# Mutating a minibinder against ribosomal protein bS16

The target was small ribosomal subunit protein bS16 from the Terrabacteria group, or possibly one domain of it.

Target sequence: MAVRIRLKRMGAKKRPFYRIVVADSRSPRDGRFIEEIGYYNPLTDPAEIKINEEKALDWMRKGAQPTESVKQLFKTTGLLEKYKSQKTNTGKNS

Starting minibinder, 86 residues: PPPRSLDDIDQSLPDNEVIDSLNEVFDSLIRDNLELSAEELKARGERIFEEFLERNKNRPITVRIEAETAFLDFEALVNRLEAARQ

Predicted starting complex, target first:
């Protein structure tokens, strides 16, 4: 399944706000998406990042690939480390 | 004339116009190289994207996000073209 976790722009011009969405890799940026799992507001200091961690982890376990921008958000919130840790514990037999 | 390479992009443009220029470069890449495999088109697009980020590293982070979106749209189009060829 060629599914990505990517940012979808919202808000007025010059006032960016991004939804974190799961979408098919062939979908254009303004096309349909499968599910919204959070948002990113770059205009605050510190920037506001909200992620539904359970949904994000579930999608990544199913093979969804976060974009580099999404990976950075996941890294900032500790979610990427959480995912890697859970994957290591699950496959402990090796 | 629309830009066909990163060297054609005026670096003094406002953020939104430099992104529009990047999208034109991606469109030109596909249009001018229809004979290339999807893999080769994507590799070339990735190199363009990475160089664009370096040339524009002093712009706000939202420009990086929008450039990534442009590259993802390019990849999606290449994927759709590859599927149509098969």
């Amino acid at each position: 399944m060629a599914v990505r976790i990517r940012l979808k722009r919202m808000g007025a011009k010059k006032r960016p706000f991004y939804r974190i969405v799961v979408a098919d890799s062939r979908s254009p940026r303004d096309g349909r998406f499968i599910e919204e799992i959070g948002y990113y507001n770059p205009l605050t200091d510190p920037a506001e990042i909200k992620i539904n961690e359970e949904k994000a982890l579930d999608w990544m376990r199913k093979g969804a690939q976060p974009t580099e921008s999404v990976k950075q958000l996941f890294k900032t919130t500790g979610l990427l480390e959480k995912y890697k840790s859970q994957k290591t514990n699950t496959g402990k037999n090796s | 004339p629309p830009p066909r390479s990163l060297d054609d992009i005026d670096q003094s443009l406002p953020d939104n116009e430099v992104i529009d220029s990047l999208n034109e470069v991606f469109d030109s890449l596909i249009r001018d190289n229809l004979e290339l495999s999807a893999e080769e088109l994507k590799a070339r697009g990735e190199r363009i994207f990475e160089e664009f980020l370096e040339r524009n590293k002093n712009r706000p982070i939202t420009v990086r996000i929008e450039a990534e979106t442009a590259f993802l749209d390019f990849e999606a189009l290449v994927n759709r073209l590859e599927a149509a060829r098969q």

The target site included a strand surface that mixed hydrophobic and aromatic side chains (Leu7, Tyr18, Tyr40) with basic ones (Arg4, Arg6, Arg9). Glu68, Ser69, Gln72 and Leu73 formed its helical part, and loops supplied Lys13, Lys14, Pro16, Pro28, Pro42 and Thr67.

All structures and binding outcomes here were computed, and none was measured. Each design was compared with the baseline, the best design up to that point. The first baseline was the starting sequence, which could not be placed reliably on the target.

## L72Q

L72Q, in the binder's third helix, was predicted to impair binding and was dropped. Glutamine put a polar amide in place of a hydrophobic side chain, but neither version had a dependable pose, so contacts could not explain the loss.

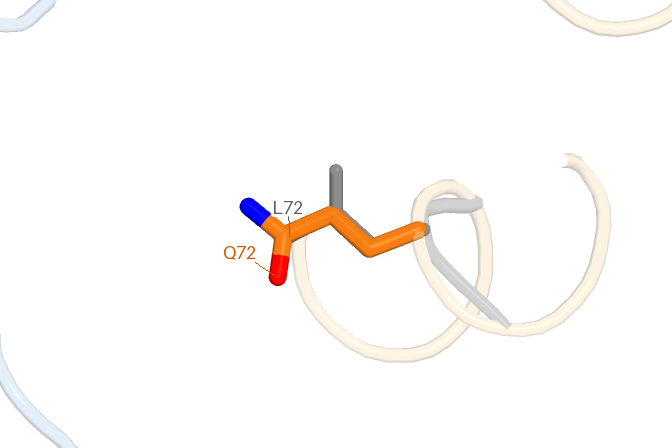
L72Q, with the old side chain in gray and the new in orange; target residues, blue in close-ups, are too distant to appear here. In every panel, a dashed line is a polar contact in that particular model; the text counts only contacts that most of the models share.

## R80A

R80A was predicted to be harmless. It removed a long, positive side chain near the end of helix 3, leaving the binder's placement uncertain and the baseline unchanged.

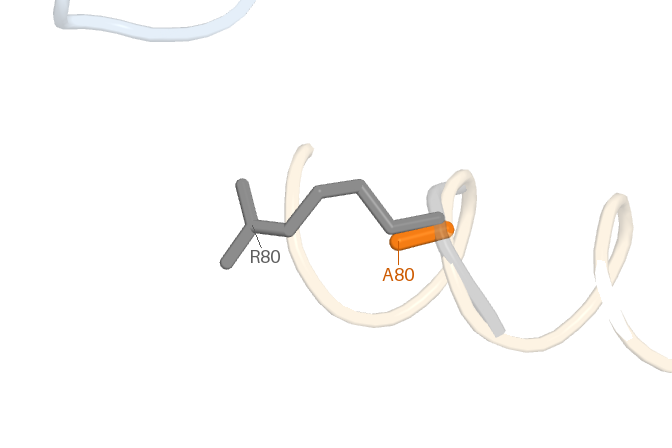
R80A, with no target residue near enough to draw.

## E68I

E68I gave a poorer predicted binder and was set aside. A carboxylate on helix 3 became a branched hydrocarbon unable to form hydrogen bonds, although without a reliable pose no particular contact could be blamed.

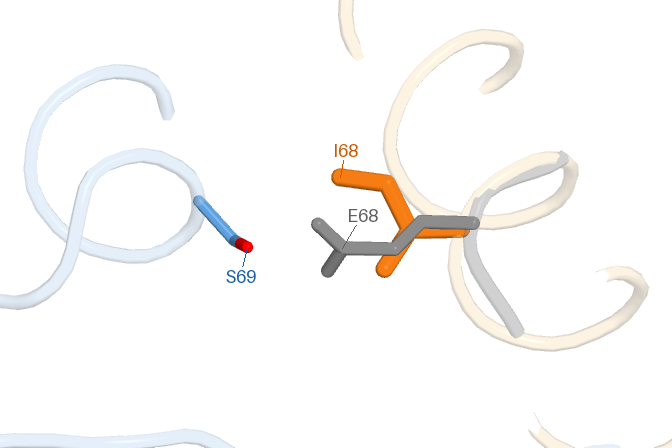
E68I, shown with target Ser69.

## T62V/E75W/A76Q/R80V

Together, T62V/E75W/A76Q/R80V were computed to be unfavorable and were not kept. They removed two charges from helix 3 and made it more hydrophobic overall. The binding geometry stayed unresolved, and the individual effects could not be separated.

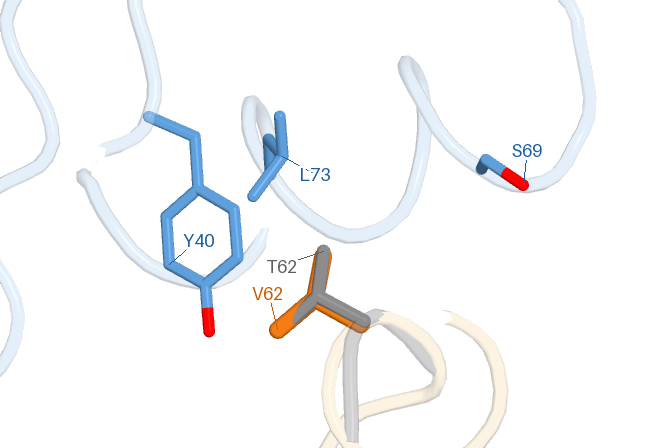
T62V, shown with target Tyr40, Ser69 and Leu73.

## I61F

I61F was predicted to improve binding and entered the baseline. The binder now took a well-defined pose, with Phe61 of helix 3 resting against target Tyr40, Ser69, Gln72 and Leu73. An aromatic ring offers a broader face than isoleucine, and it plausibly filled the space between the target's strand and helix well enough to anchor the binder.

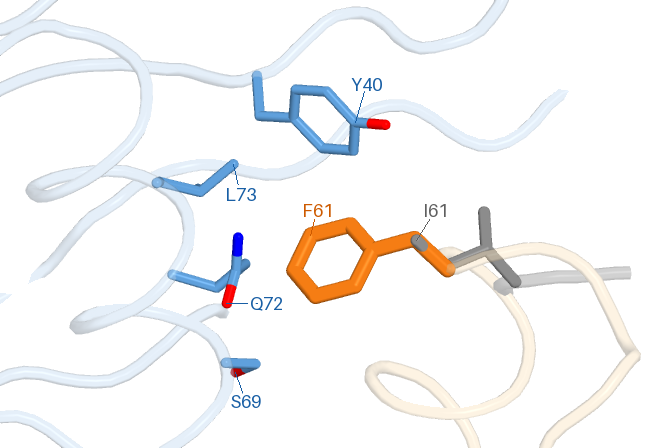
I61F, shown with target Tyr40, Ser69, Gln72 and Leu73.

## E68R

E68R was predicted to be severely damaging and was rejected. In the baseline, binder Glu68 lay against target Thr67 and hydrogen-bonded to Thr67, Ser69 and the backbone of target Glu68 and Ser69. With arginine, the defined pose vanished. Hydroxyls and exposed backbone NH groups at the start of a helix suit a carboxylate, and arginine, itself a hydrogen-bond donor, probably could not satisfy them.

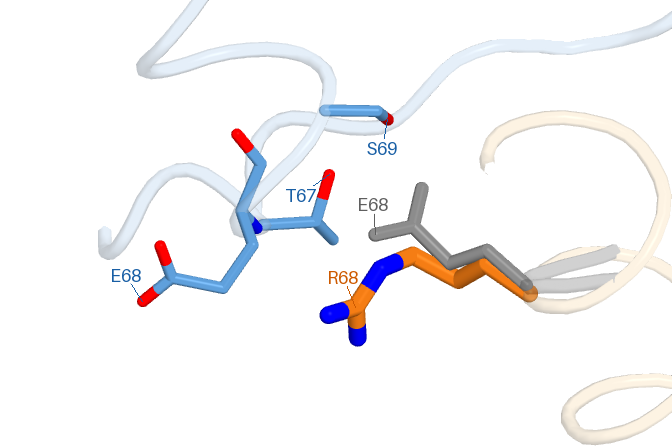
E68R overlaid on the baseline pose, with target Thr67, Glu68 and Ser69.

## R80P

R80P was predicted to be tolerated, and the baseline stayed as it was. Neither arginine nor proline made a lasting target contact. Binder Leu72 gained packing against target Arg4, with no clear benefit. Proline usually disrupts helices, but may have mattered little this close to the chain's end.

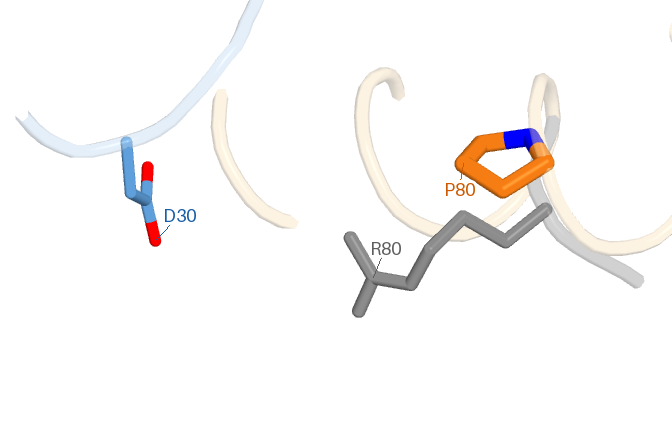
R80P, shown with target Asp30.

## R80N

Predicted binding was essentially unchanged by R80N, which was not adopted. Asparagine, like arginine, formed no persistent contact, suggesting that binder position 80 lay outside the working interface.

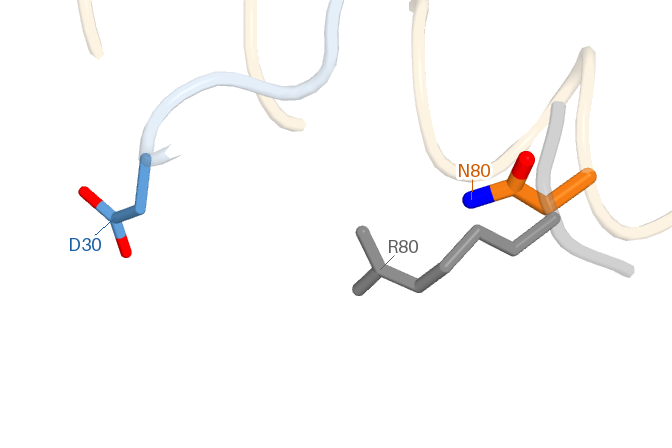
R80N, shown with target Asp30.

## Q11P/S21A/E66D/E68K

Q11P/S21A/E66D/E68K made a far poorer predicted binder, which was discarded. Binder Gln11, in a loop, and Ser21, in helix 1, had made no stable target contacts. On helix 3, however, Glu66 had formed a salt bridge with target Arg9 and both hydrogen-bonded to and packed against Tyr18, while binder Glu68 had held target Thr67 and Ser69.

The variant could no longer be placed with confidence. Given E68R, the charge reversal at position 68 was a likely cause, though this design did not isolate it.

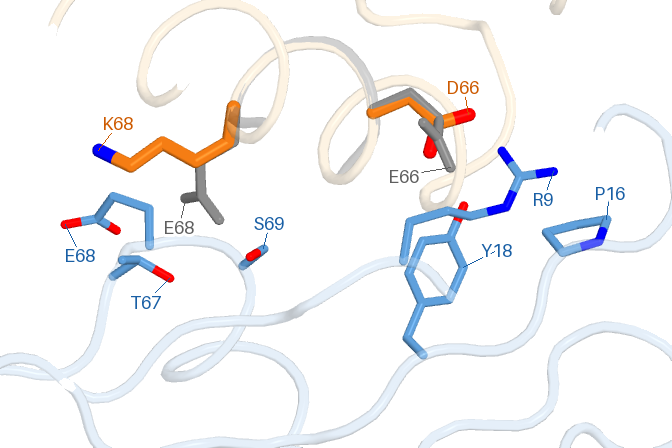
E66D and E68K overlaid on the baseline pose, with target Arg9, Pro16, Tyr18, Thr67, Glu68 and Ser69.

## T69I

T69I was predicted to be highly advantageous and joined I61F in the baseline. Thr69, on binder helix 3, had only grazed target Leu7, whereas isoleucine packed against both Leu7 and Tyr18. Binder Asp73 also gained a salt bridge to target Arg6. Isoleucine keeps threonine's branched shape but replaces the hydroxyl with an ethyl group, which likely matched this hydrophobic patch better.

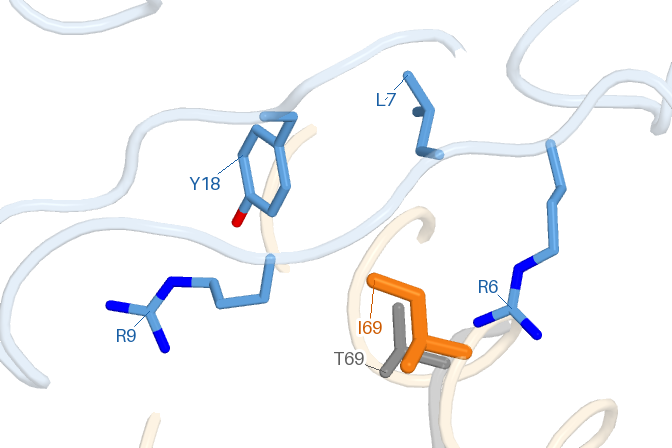
T69I, shown with target Arg6, Leu7, Arg9 and Tyr18.

## T62Y

T62Y was computed to be unfavorable, so threonine stayed. Binder Thr62, early in helix 3, had sat against target Pro42. Tyrosine lost that contact and merely brushed target Tyr18, perhaps because its ring was too large for the space.

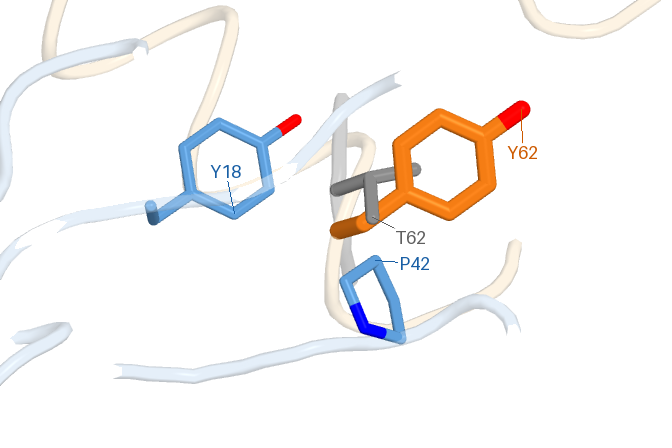
T62Y, shown with target Tyr18 and Pro42.

## N16E/E66W/I69W/A76V

N16E/E66W/I69W/A76V was predicted to be very harmful and was not carried forward. Binder Asn16 (helix 1) and Ala76 (helix 3) had made only glancing contact with target Lys13 and Pro28, respectively. More was at stake at binder Glu66, which had engaged target Arg9 and Tyr18, and at binder Ile69, which had covered target Leu7 and Tyr18.

No reliable pose remained. The two tryptophans may have crowded the strand surface while removing a salt bridge, but neither was tested alone.

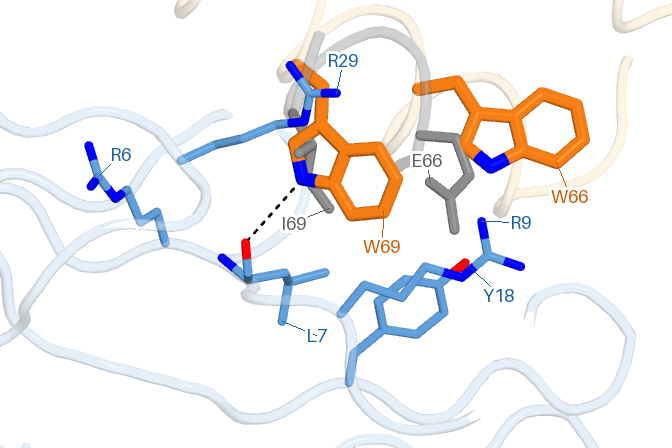
I69W and E66W, shown with target Arg6, Leu7, Arg9, Tyr18 and Arg29.

## E68K

On its own, E68K was predicted to impair binding sharply, and it was rejected. Binder Glu68 had hydrogen-bonded to and packed against target Thr67 and Ser69, whereas the lysine variant had no dependable placement. Like arginine and isoleucine, lysine presumably lacked the hydrogen-bond acceptor this spot called for.

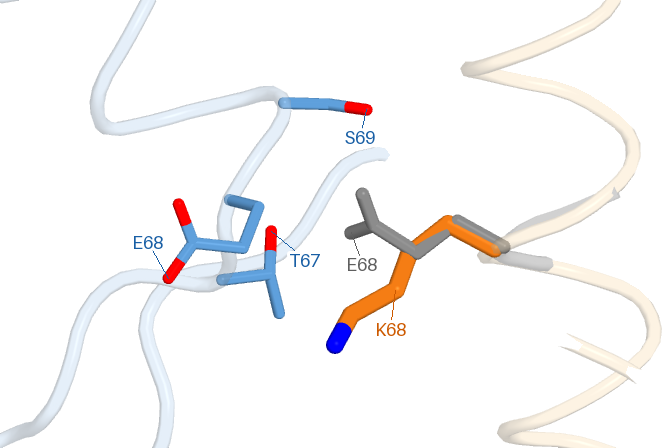
E68K overlaid on the baseline pose, with target Thr67, Glu68 and Ser69.

## E68D

E68D was computed to be strongly unfavorable, and glutamate was retained. Aspartate still hydrogen-bonded to target Thr67 and Ser69 and lay against Thr67, but it lost the packing with Ser69 and the bond to that residue's backbone. Being one methylene shorter, it probably could not reach as well. Keeping the charge was not enough.

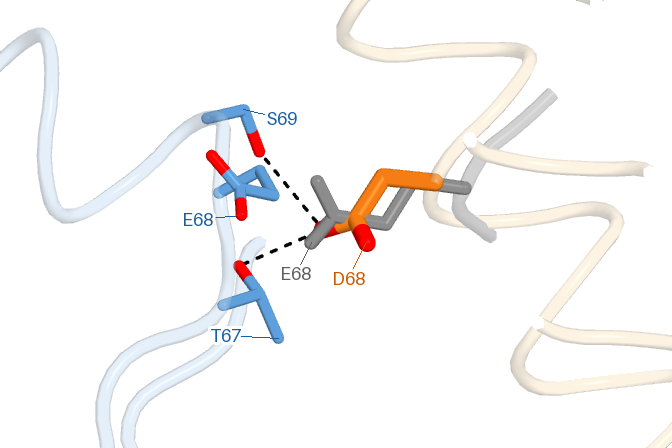
E68D, shown with target Thr67, Glu68 and Ser69.

## R64T/I65N/E66K/I69S

The helix 3 mutations R64T/I65N/E66K/I69S produced a much poorer predicted binder and were dropped. Binder Arg64 had scarcely reached target Ser69, but binder Ile65 and Ile69 had both packed against target Leu7 and Tyr18, with Ile65 also meeting Tyr40.

Polar side chains now replaced both isoleucines, and lysine reversed the charge that had paired with target Arg9. The pose became uncertain, and any of these changes could have contributed.

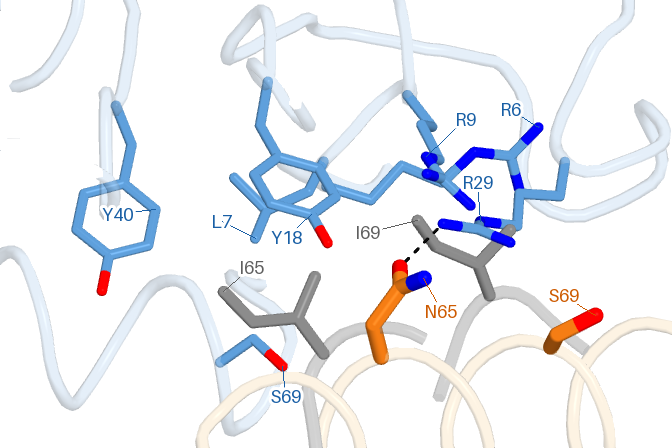
I65N and I69S, shown with target residues including Leu7, Arg9, Tyr18 and Tyr40.

## N16D/E66D/E75R/L77R

N16D/E66D/E75R/L77R was predicted to be helpful and became the baseline. Where binder Asn16 had only skimmed target Lys13, Asp16 packed against it, formed a salt bridge with Arg9 and hydrogen-bonded to the Lys14 backbone. Binder Asp66 preserved glutamate's interactions with target Arg9 and Tyr18, and binder Thr62 gained contact with target Pro16.

Further along helix 3, E75R gave up a salt bridge to target Arg4 without a replacement, and position 77 had no regular target contact as leucine or arginine. The added acid beside the target's basic loop plausibly outweighed that loss, but the predicted gain belonged to the four mutations together.

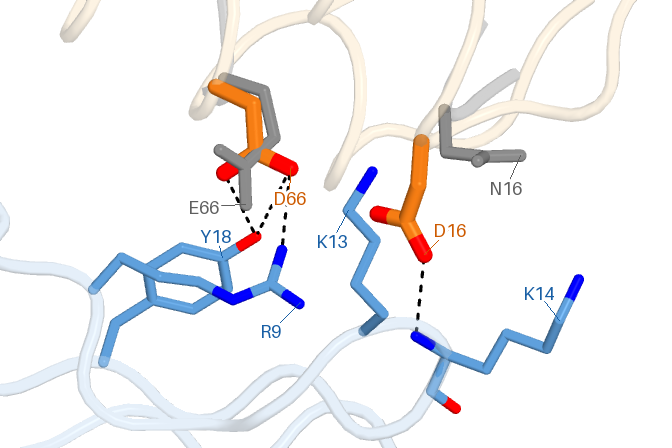
E66D and N16D, shown with target Arg9, Lys13, Lys14 and Tyr18.

## The resulting design

The best design overall carried N16D/I61F/E66D/T69I/E75R/L77R. It was a far better predicted binder than the start and had a confidently modelled interface.

Final sequence: PPPRSLDDIDQSLPDDEVIDSLNEVFDSLIRDNLELSAEELKARGERIFEEFLERNKNRPFTVRIDAEIAFLDFRARVNRLEAARQ

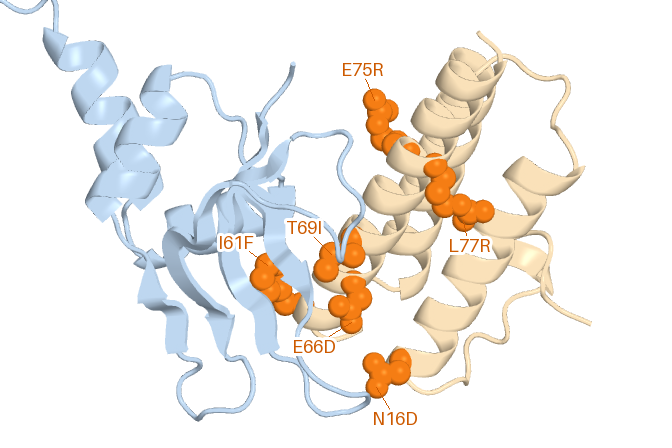
The whole final complex, with the target in pale blue, the binder in pale orange and side chains that differ from the start as orange spheres.

## What this target wants from a binder

The predictions favored a hydrophobic face on binder helix 3. It had an aromatic Phe61 against target Tyr40, Ser69, Gln72 and Leu73, and branched aliphatic residues at positions 65 and 69. In the final model, Ile65 met target Leu7, Tyr18 and Tyr40, while Ile69 met Arg9 and Tyr18. The binder's compact Thr62 fitted against target Pro16, Tyr18 and Pro42, and its Leu72 lay along target Arg6.

They also favored well-placed acids. Binder position 68 needed glutamate, facing target Thr67 and Ser69, and every replacement tried was predicted to weaken binding. Position 66 reached target Arg9 and Tyr18 as either glutamate or aspartate. On helix 1, Asp16 and Asp20 paired with target Arg9 and Lys13, respectively, though neither was tested in isolation.

The predictions argued against a basic, hydrophobic or shorter side chain at binder position 68, tyrosine at 62 and glutamine at 72. Less directly, combined mutations cautioned against tryptophan at 66 or 69, lysine at 66, and polar replacements for Ile65 and Ile69. Position 80 accepted varied side chains but offered no predicted gain.